The site on this globin from Desulfocapsaceae poses a mixed chemical problem: leucine, isoleucine, methionine and proline side chains lie among charged residues and exposed backbone groups. A binder must cover the nonpolar surface while accommodating its polar neighbors. The structures described here are computed, and every verdict rests on a predicted interface rather than a measured affinity.

Target sequence: MERKTGYGKDVFNMLGGVEGVRALANCFYDIMDDIPEARKIRDMHPKNLGPTRENLTLFLCGWLGGPSLYKDKYGSINLTNHHALLPINVAEKEMWLTCMKRALEQQPIENDLKIFLLERFRMPAEKICAWCQKQLLQIAHCESRPPS

Starting binder, a helical minibinder of 94 residues: MSEEEEYLQKKLEALQIVKRFFNDMKDDLGPETLEFMLAILKLIRRQVKKAGSSKNPLRRKILREIRRLRRKLIKEYDKVYGPFDAKKVPNYFQ

Here is the predicted structure of the unmutated complex.
Amino acid sequence: MERKTGYGKDVFNMLGGVEGVRALANCFYDIMDDIPEARKIRDMHPKNLGPTRENLTLFLCGWLGGPSLYKDKYGSINLTNHHALLPINVAEKEMWLTCMKRALEQQPIENDLKIFLLERFRMPAEKICAWCQKQLLQIAHCESRPPS
Amino acid sequence: MSEEEEYLQKKLEALQIVKRFFNDMKDDLGPETLEFMLAILKLIRRQVKKAGSSKNPLRRKILREIRRLRRKLIKEYDKVYGPFDAKKVPNYFQ
Repeated sequence: MERKTGYGKDVFNMLGGVEGVRALANCFYDIMDDIPEARKIRDMHPKNLGPTRENLTLFLCGWLGGPSLYKDKYGSINLTNHHALLPINVAEKEMWLTCMKRALEQQPIENDLKIFLLERFRMPAEKICAWCQKQLLQIAHCESRPPS
Repeated sequence: MSEEEEYLQKKLEALQIVKRFFNDMKDDLGPETLEFMLAILKLIRRQVKKAGSSKNPLRRKILREIRRLRRKLIKEYDKVYGPFDAKKVPNYFQ
């Protein structure tokens, strides 16, 4: 695919700025809400997705090279702490990425940008999945027995 | 530090992770996450009850904190999703 190297900080603007990011976030959660295969990740989120949609919008703006709106509103972000105890393994990671892929497919942007963004989302998704599995192993101590 | 004390200290650390996550995320928790956290507390409680003397102060502290946190989690669940039914919680662990 052409232009598979970085788009730099222009990704935010190419997606359409804050309102383009909002459209992506809303579409993403609409898809998660609509498809039965996504029910487990959907049920990790509260019943009312209003704040959820807004928070993802604010986070993605900064993450894609735009204004740091999430940090401005909440002071800081720690992605691993926000996901520390979610029951996420590979299936949930792939379903999250499937929802994002379908959301990107509905955006009025070039195909090579859709492909680039999906790959950019894969890295944090893999890190979060690995972190959730590591936290579970640490908490459960599944490999060790209690001392007598 | 004895093996028993070291094991219990690791369980206290695990409990603190659950507590911190709940306190930081409670407005953003869905029913699947709340049920998962309750399952984690059940597992930690079982593990702690099998470890050490019933007179061990750290063991008693951990069990007391689990009861307090479990109550808070169920209260949060019941606001929107309840009533909580432990029989409906998936088996997340063996």

Each candidate is built from, and compared with, the best design so far, called the incumbent. All replacements are in the binder, and residues of the globin are marked as the target's.

The first candidate carries E32V, near the start of helix 2. E32 lies against target K40, D43 and M44 and shares a backbone hydrogen bond with that aspartate. The replacement is predicted to be beneficial, and the candidate becomes the incumbent. V32 gives up target K40 but keeps the other contacts and the hydrogen bond. The gain plausibly comes from removing a negative charge beside target D43 and offering target M44 a compact nonpolar partner.

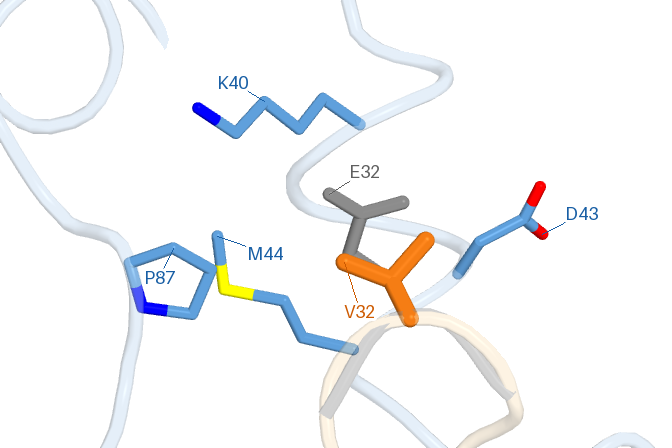
E32V beside target K40, D43, M44 and P87, with the old side chain in gray, the new one in orange and target residues in blue. Each close-up shows one of several predicted models, with close polar atoms joined by dashes; the text follows the consensus of the predictions, so the two can differ.

The next candidate pairs F21W in helix 1 with T33V in helix 2. F21 rests on target L85, while T33 touches target L86 and hydrogen-bonds to the backbone of target M44. Together they are predicted to destabilize the complex severely, and neither is retained. W21 spreads over target A84, L85 and L86, V33 trades its hydrogen bond for nonpolar contact with target M44, and binder V80 loses target K47. The larger ring may shift the binder's seating, although the two effects are not separated.

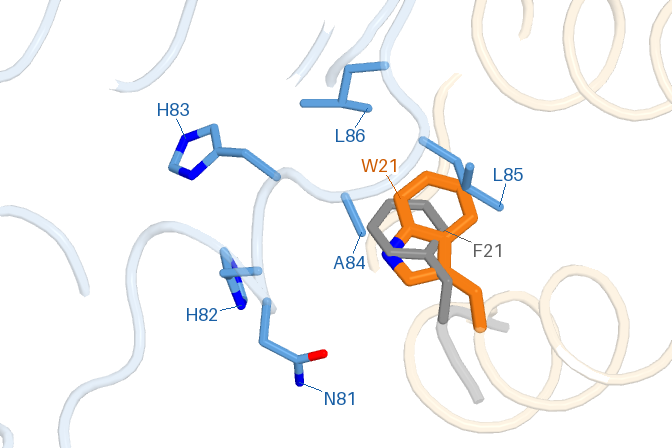
F21W against the target segment from N81 to L86.

Q94D alters the binder's C-terminal residue, which has no persistent contact with the target. The prediction is neutral, and the incumbent stands. D94 is equally detached, so its charge probably has little to act on.

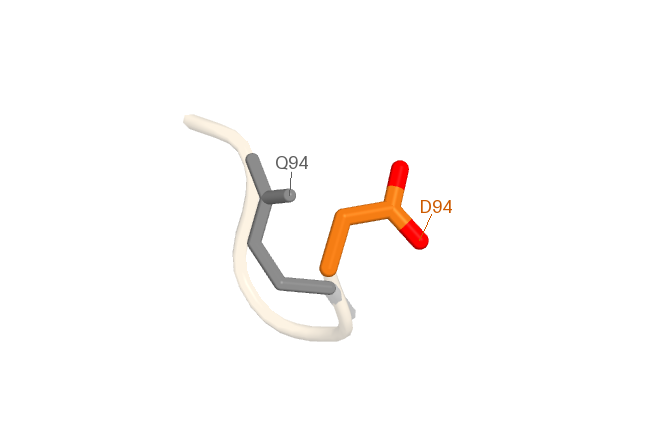
Q94D, with no target residue near enough to be drawn.

I17F and F21W together enlarge two helix 1 residues that both touch target L85. This combination is predicted to diminish binding and is discarded. F17 adds target A84, while W21 reaches target L86 and hydrogen-bonds to the backbone of target N81. Binder Y7 gains target R145, but binder V80 again loses target K47. Tryptophan is common to both unfavorable candidates, which suggests that it fits poorly despite its added contacts.

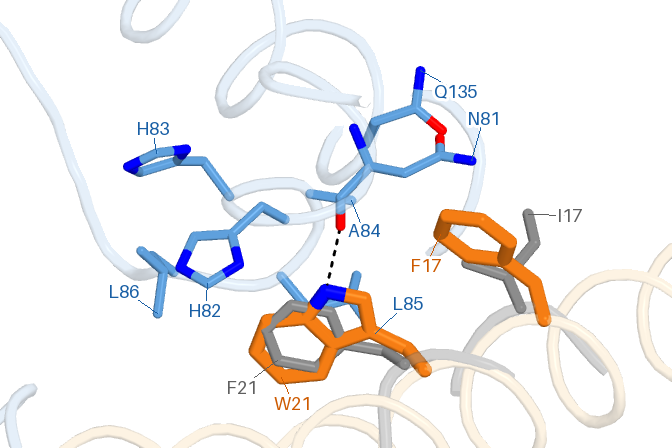
F21W and I17F near target N81 to L86 and Q135.

Another candidate combines L29M, F36Y, V80N and Q94D. The loop residue L29 grazes target M44, H45 and P46, and F36 in helix 2 covers target L85, L86, P87 and L136. V80 in helix 3 meets target K47, and Q94 is free. The set is predicted to stabilize the complex, and all four replacements enter the incumbent. M29 remains peripheral, Y36 keeps target L85 to P87 but loses target L136, N80 only brushes target K47, and D94 stays free. Binder I40 newly touches target L85. These contacts do not readily explain the gain, and no single replacement can be credited.

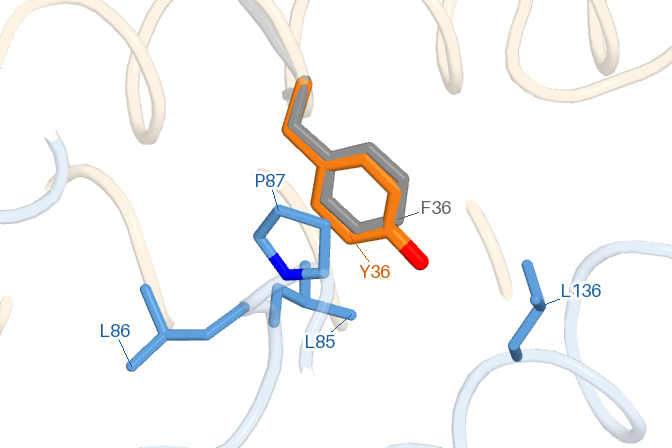
F36Y beside target L85, L86, P87 and L136.

K10S, G30E, P31E and F93V are then introduced together. K10 has no persistent partner, G30 shares a backbone hydrogen bond with target M44, P31 lies on target D43, and F93 touches target L136. The candidate is predicted to be strongly deleterious and is rejected. It yields no reliable bound arrangement, so new contacts cannot be assigned. Two glutamates near target D43 could cause repulsion, and losing both glycine and proline could reshape the turn into helix 2.

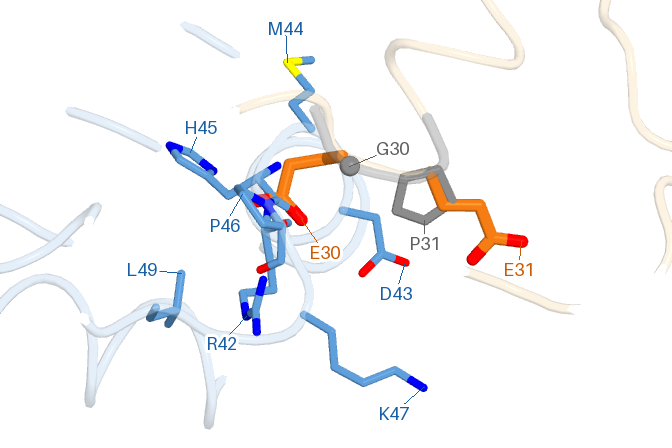
G30E and P31E, with the variant overlaid on the earlier design's pose, near target R42 to K47 and L49.

The following candidate contains E3I, Y7G, V32N and A51H. In helix 1, E3 touches target P147 and Y7 touches target P146 and P147. V32 contacts target D43, M44 and P87, and the loop residue A51 skims target P146. Predicted binding is greatly diminished, so the incumbent is kept. I3 and G7 disengage, and H51 only grazes target E143. N32 keeps the backbone hydrogen bond and adds another to the backbone of target K40, but loses target P87. A polar amide may suit this spot poorly, though glycine could also weaken helix 1.

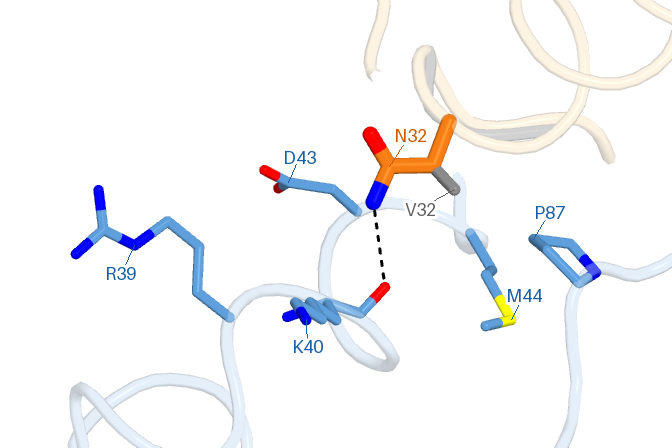
V32N among target R39, K40, D43, M44 and P87.

I17F is next tested alone, replacing an isoleucine that touches target L85. It is predicted to be neutral and is not adopted. F17 extends to target A84 and I139, and binder Y81 gains contact with target K47. However, binder F21 loses target L86, binder I40 loses target L85, and binder K11 loses a hydrogen bond to the backbone of target I139. Gains and losses appear to cancel. This neutrality further implicates W21 in the earlier pairing, although the incumbent has since changed.

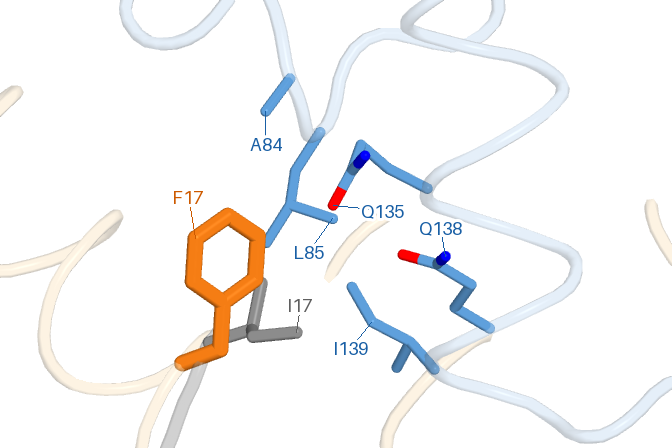
I17F near target A84, L85, Q135, Q138 and I139.

P31Y and F93L replace the residues lying on target D43 and L136, respectively. Predicted binding is essentially unchanged, and both are set aside. Y31 hydrogen-bonds to target D43, including through the backbone, and L93 still touches target L136. A hydrogen bond to target K47 passes from binder Y81 to binder N80. The new bonds to the aspartate may do little more than replace bonds to water.

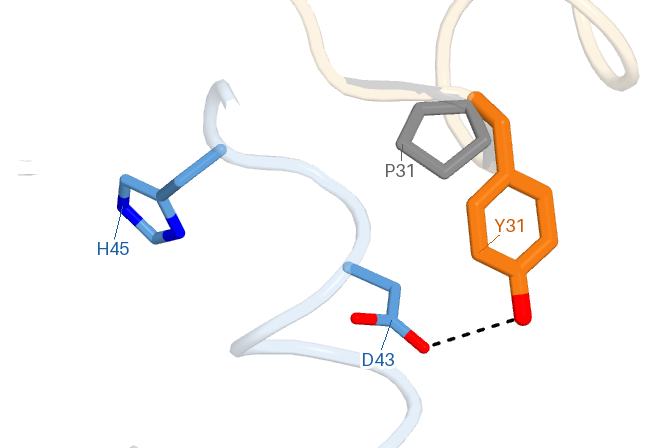
P31Y beside target D43 and H45.

F21L substitutes a smaller, aliphatic side chain for a ring that spans target H83, A84, L85 and L86 in the incumbent. This replacement is predicted to destabilize the complex, so phenylalanine stays. L21 reaches only target A84 and L85. Taken with the tryptophan candidates, the result suggests a size preference: leucine covers too little of this segment, and tryptophan may be too bulky.

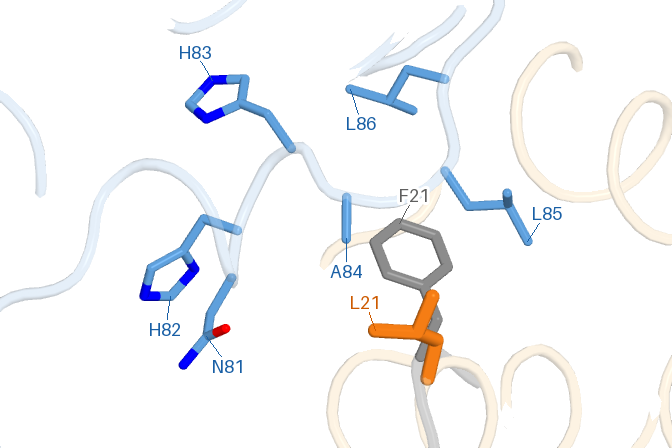
F21L against target N81 to L86.

Y7L removes the aromatic ring that rests on target P146 and P147. The predicted effect is neutral, leaving the incumbent in place. L7 has no lasting contact with the target. These prolines lie near the end of the target chain, where likely flexibility may make contacts worth little.

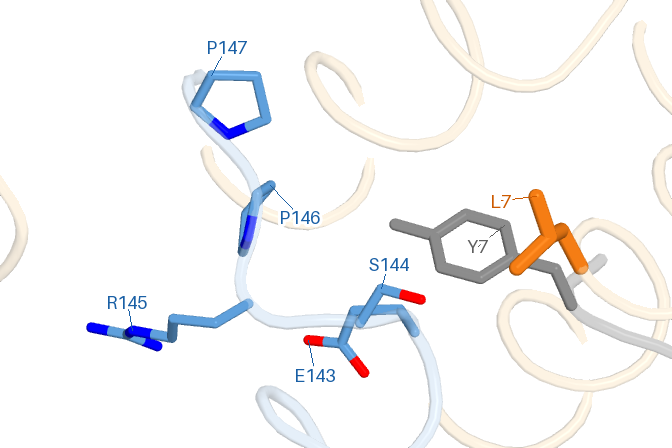
Y7L near the target stretch from E143 to P147.

E3G deletes a side chain that touches target P147. It too is predicted to be neutral and is not carried forward. G3 leaves the interface, and binder I17 loses target L85. The result reinforces the inference that the target's tail contributes little.

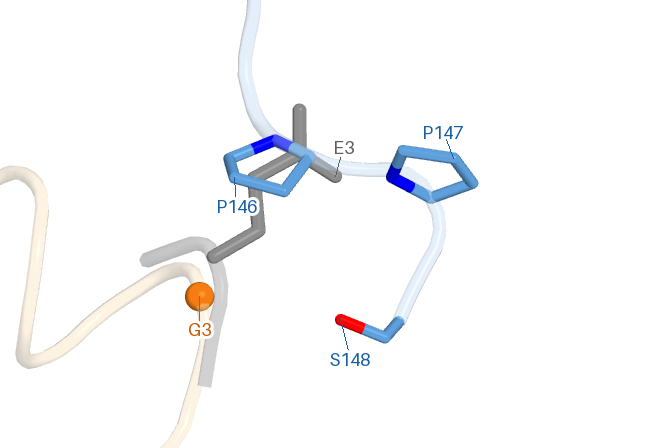
E3G near target P146, P147 and S148.

P31N and V32H alter adjacent residues at the start of helix 2, where P31 touches target D43 and V32 touches target D43, M44 and P87. The pair is predicted to be highly deleterious and is dropped. Both new residues form backbone hydrogen bonds with target D43, and H32 adds target K40 to the valine's partners. Binder Y81 gains target K47, while binder I40 loses target L85. The contacts alone do not account for so large a penalty. A larger, polar side chain at position 32 is a plausible cause, but the loss of proline may contribute.

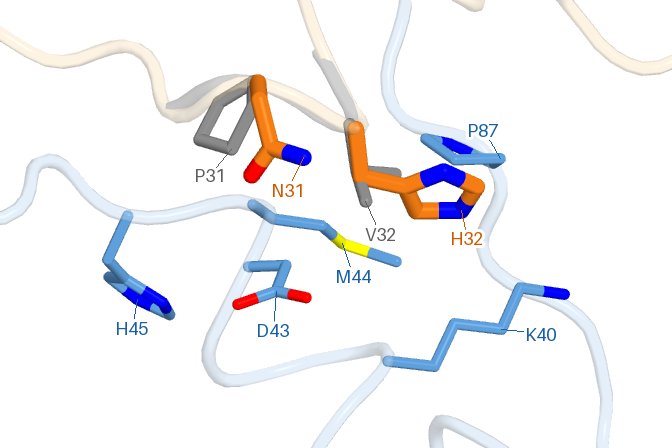
V32H and P31N beside target K40, D43, M44, H45 and P87.

T33V returns, now with M37N one helical turn away. T33 touches target L86 and hydrogen-bonds to the backbone of target M44, whereas M37 has no persistent partner. This pair is predicted to boost binding, and both replacements join the incumbent. V33 sits against target M44 and L86, and N37 hydrogen-bonds to the backbone of target L85. Binder Y81 gains target K47, and binder I40 loses target L85. Valine plausibly suits its nonpolar neighbors while asparagine satisfies a backbone group, though neither is isolated. The earlier penalty with T33V therefore more likely arose from W21.

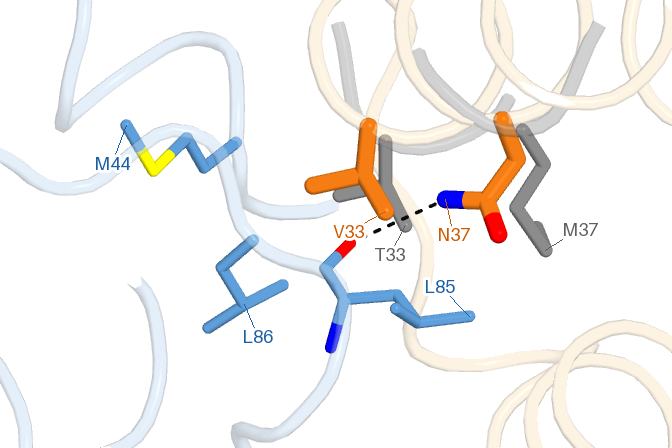
T33V and M37N beside target M44, L85 and L86.

D27E lengthens an acidic loop residue that only brushes target P46. The replacement is predicted to be neutral, and the incumbent is retained. E27 is just as marginal, as might be expected when the same charge remains at the rim of the interface.

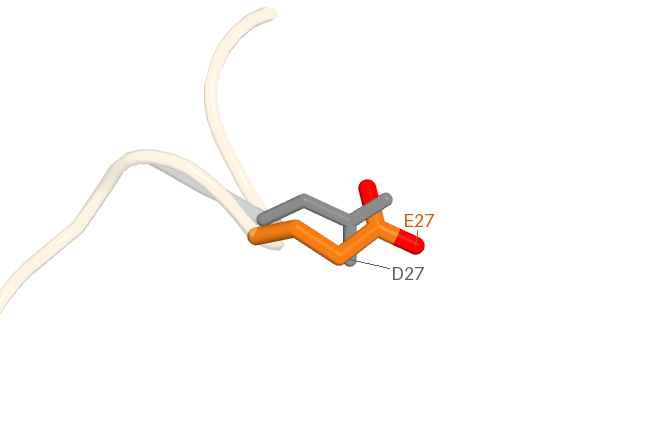
D27E, with no target residue within drawing distance.

The best design overall carries L29M, E32V, T33V, F36Y, M37N, V80N and Q94D. Its interface is modelled with confidence, and it is predicted to bind far better than the starting design.

Final binder: MSEEEEYLQKKLEALQIVKRFFNDMKDDMGPVVLEYNLAILKLIRRQVKKAGSSKNPLRRKILREIRRLRRKLIKEYDKNYGPFDAKKVPNYFD

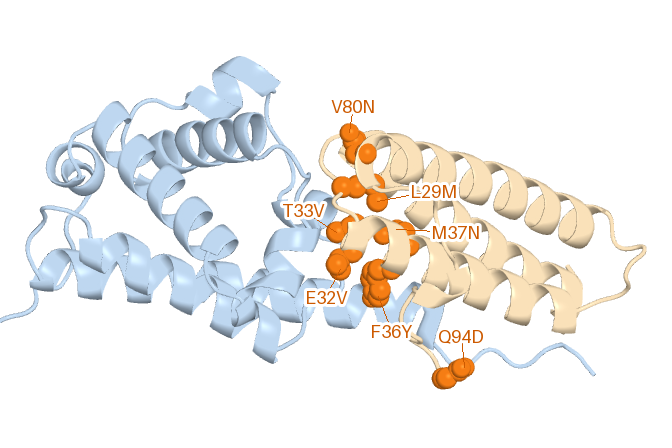
The final complex, with the target in pale blue, the binder in pale orange and side chains that differ from the start as orange spheres.

The predictions favor a binder centered on target M44 and the target loop from A84 to P87. Position 21 prefers phenylalanine, and position 32 a small nonpolar side chain such as valine. The best design also places valine at 33, an aromatic ring at 36 and a hydrogen-bonding amide at 37, all adopted in combinations. Backbone hydrogen bonds from binder G30 and V32 to target M44 and D43 appear worth preserving. Binder A14, I17, L43, I44 and F93 cover target L136, I139 and A140, while binder Q47 and Y81 hydrogen-bond to the target backbone.

The predictions disfavor leucine and probably tryptophan at 21, and glutamate at 32. Asparagine or histidine at 32 and glutamates at 30 and 31 are also suspect, though seen only alongside other replacements. Contacts with the target's tail and changes at the rim appear to matter little, and extra contacts or hydrogen bonds do not by themselves improve predicted binding.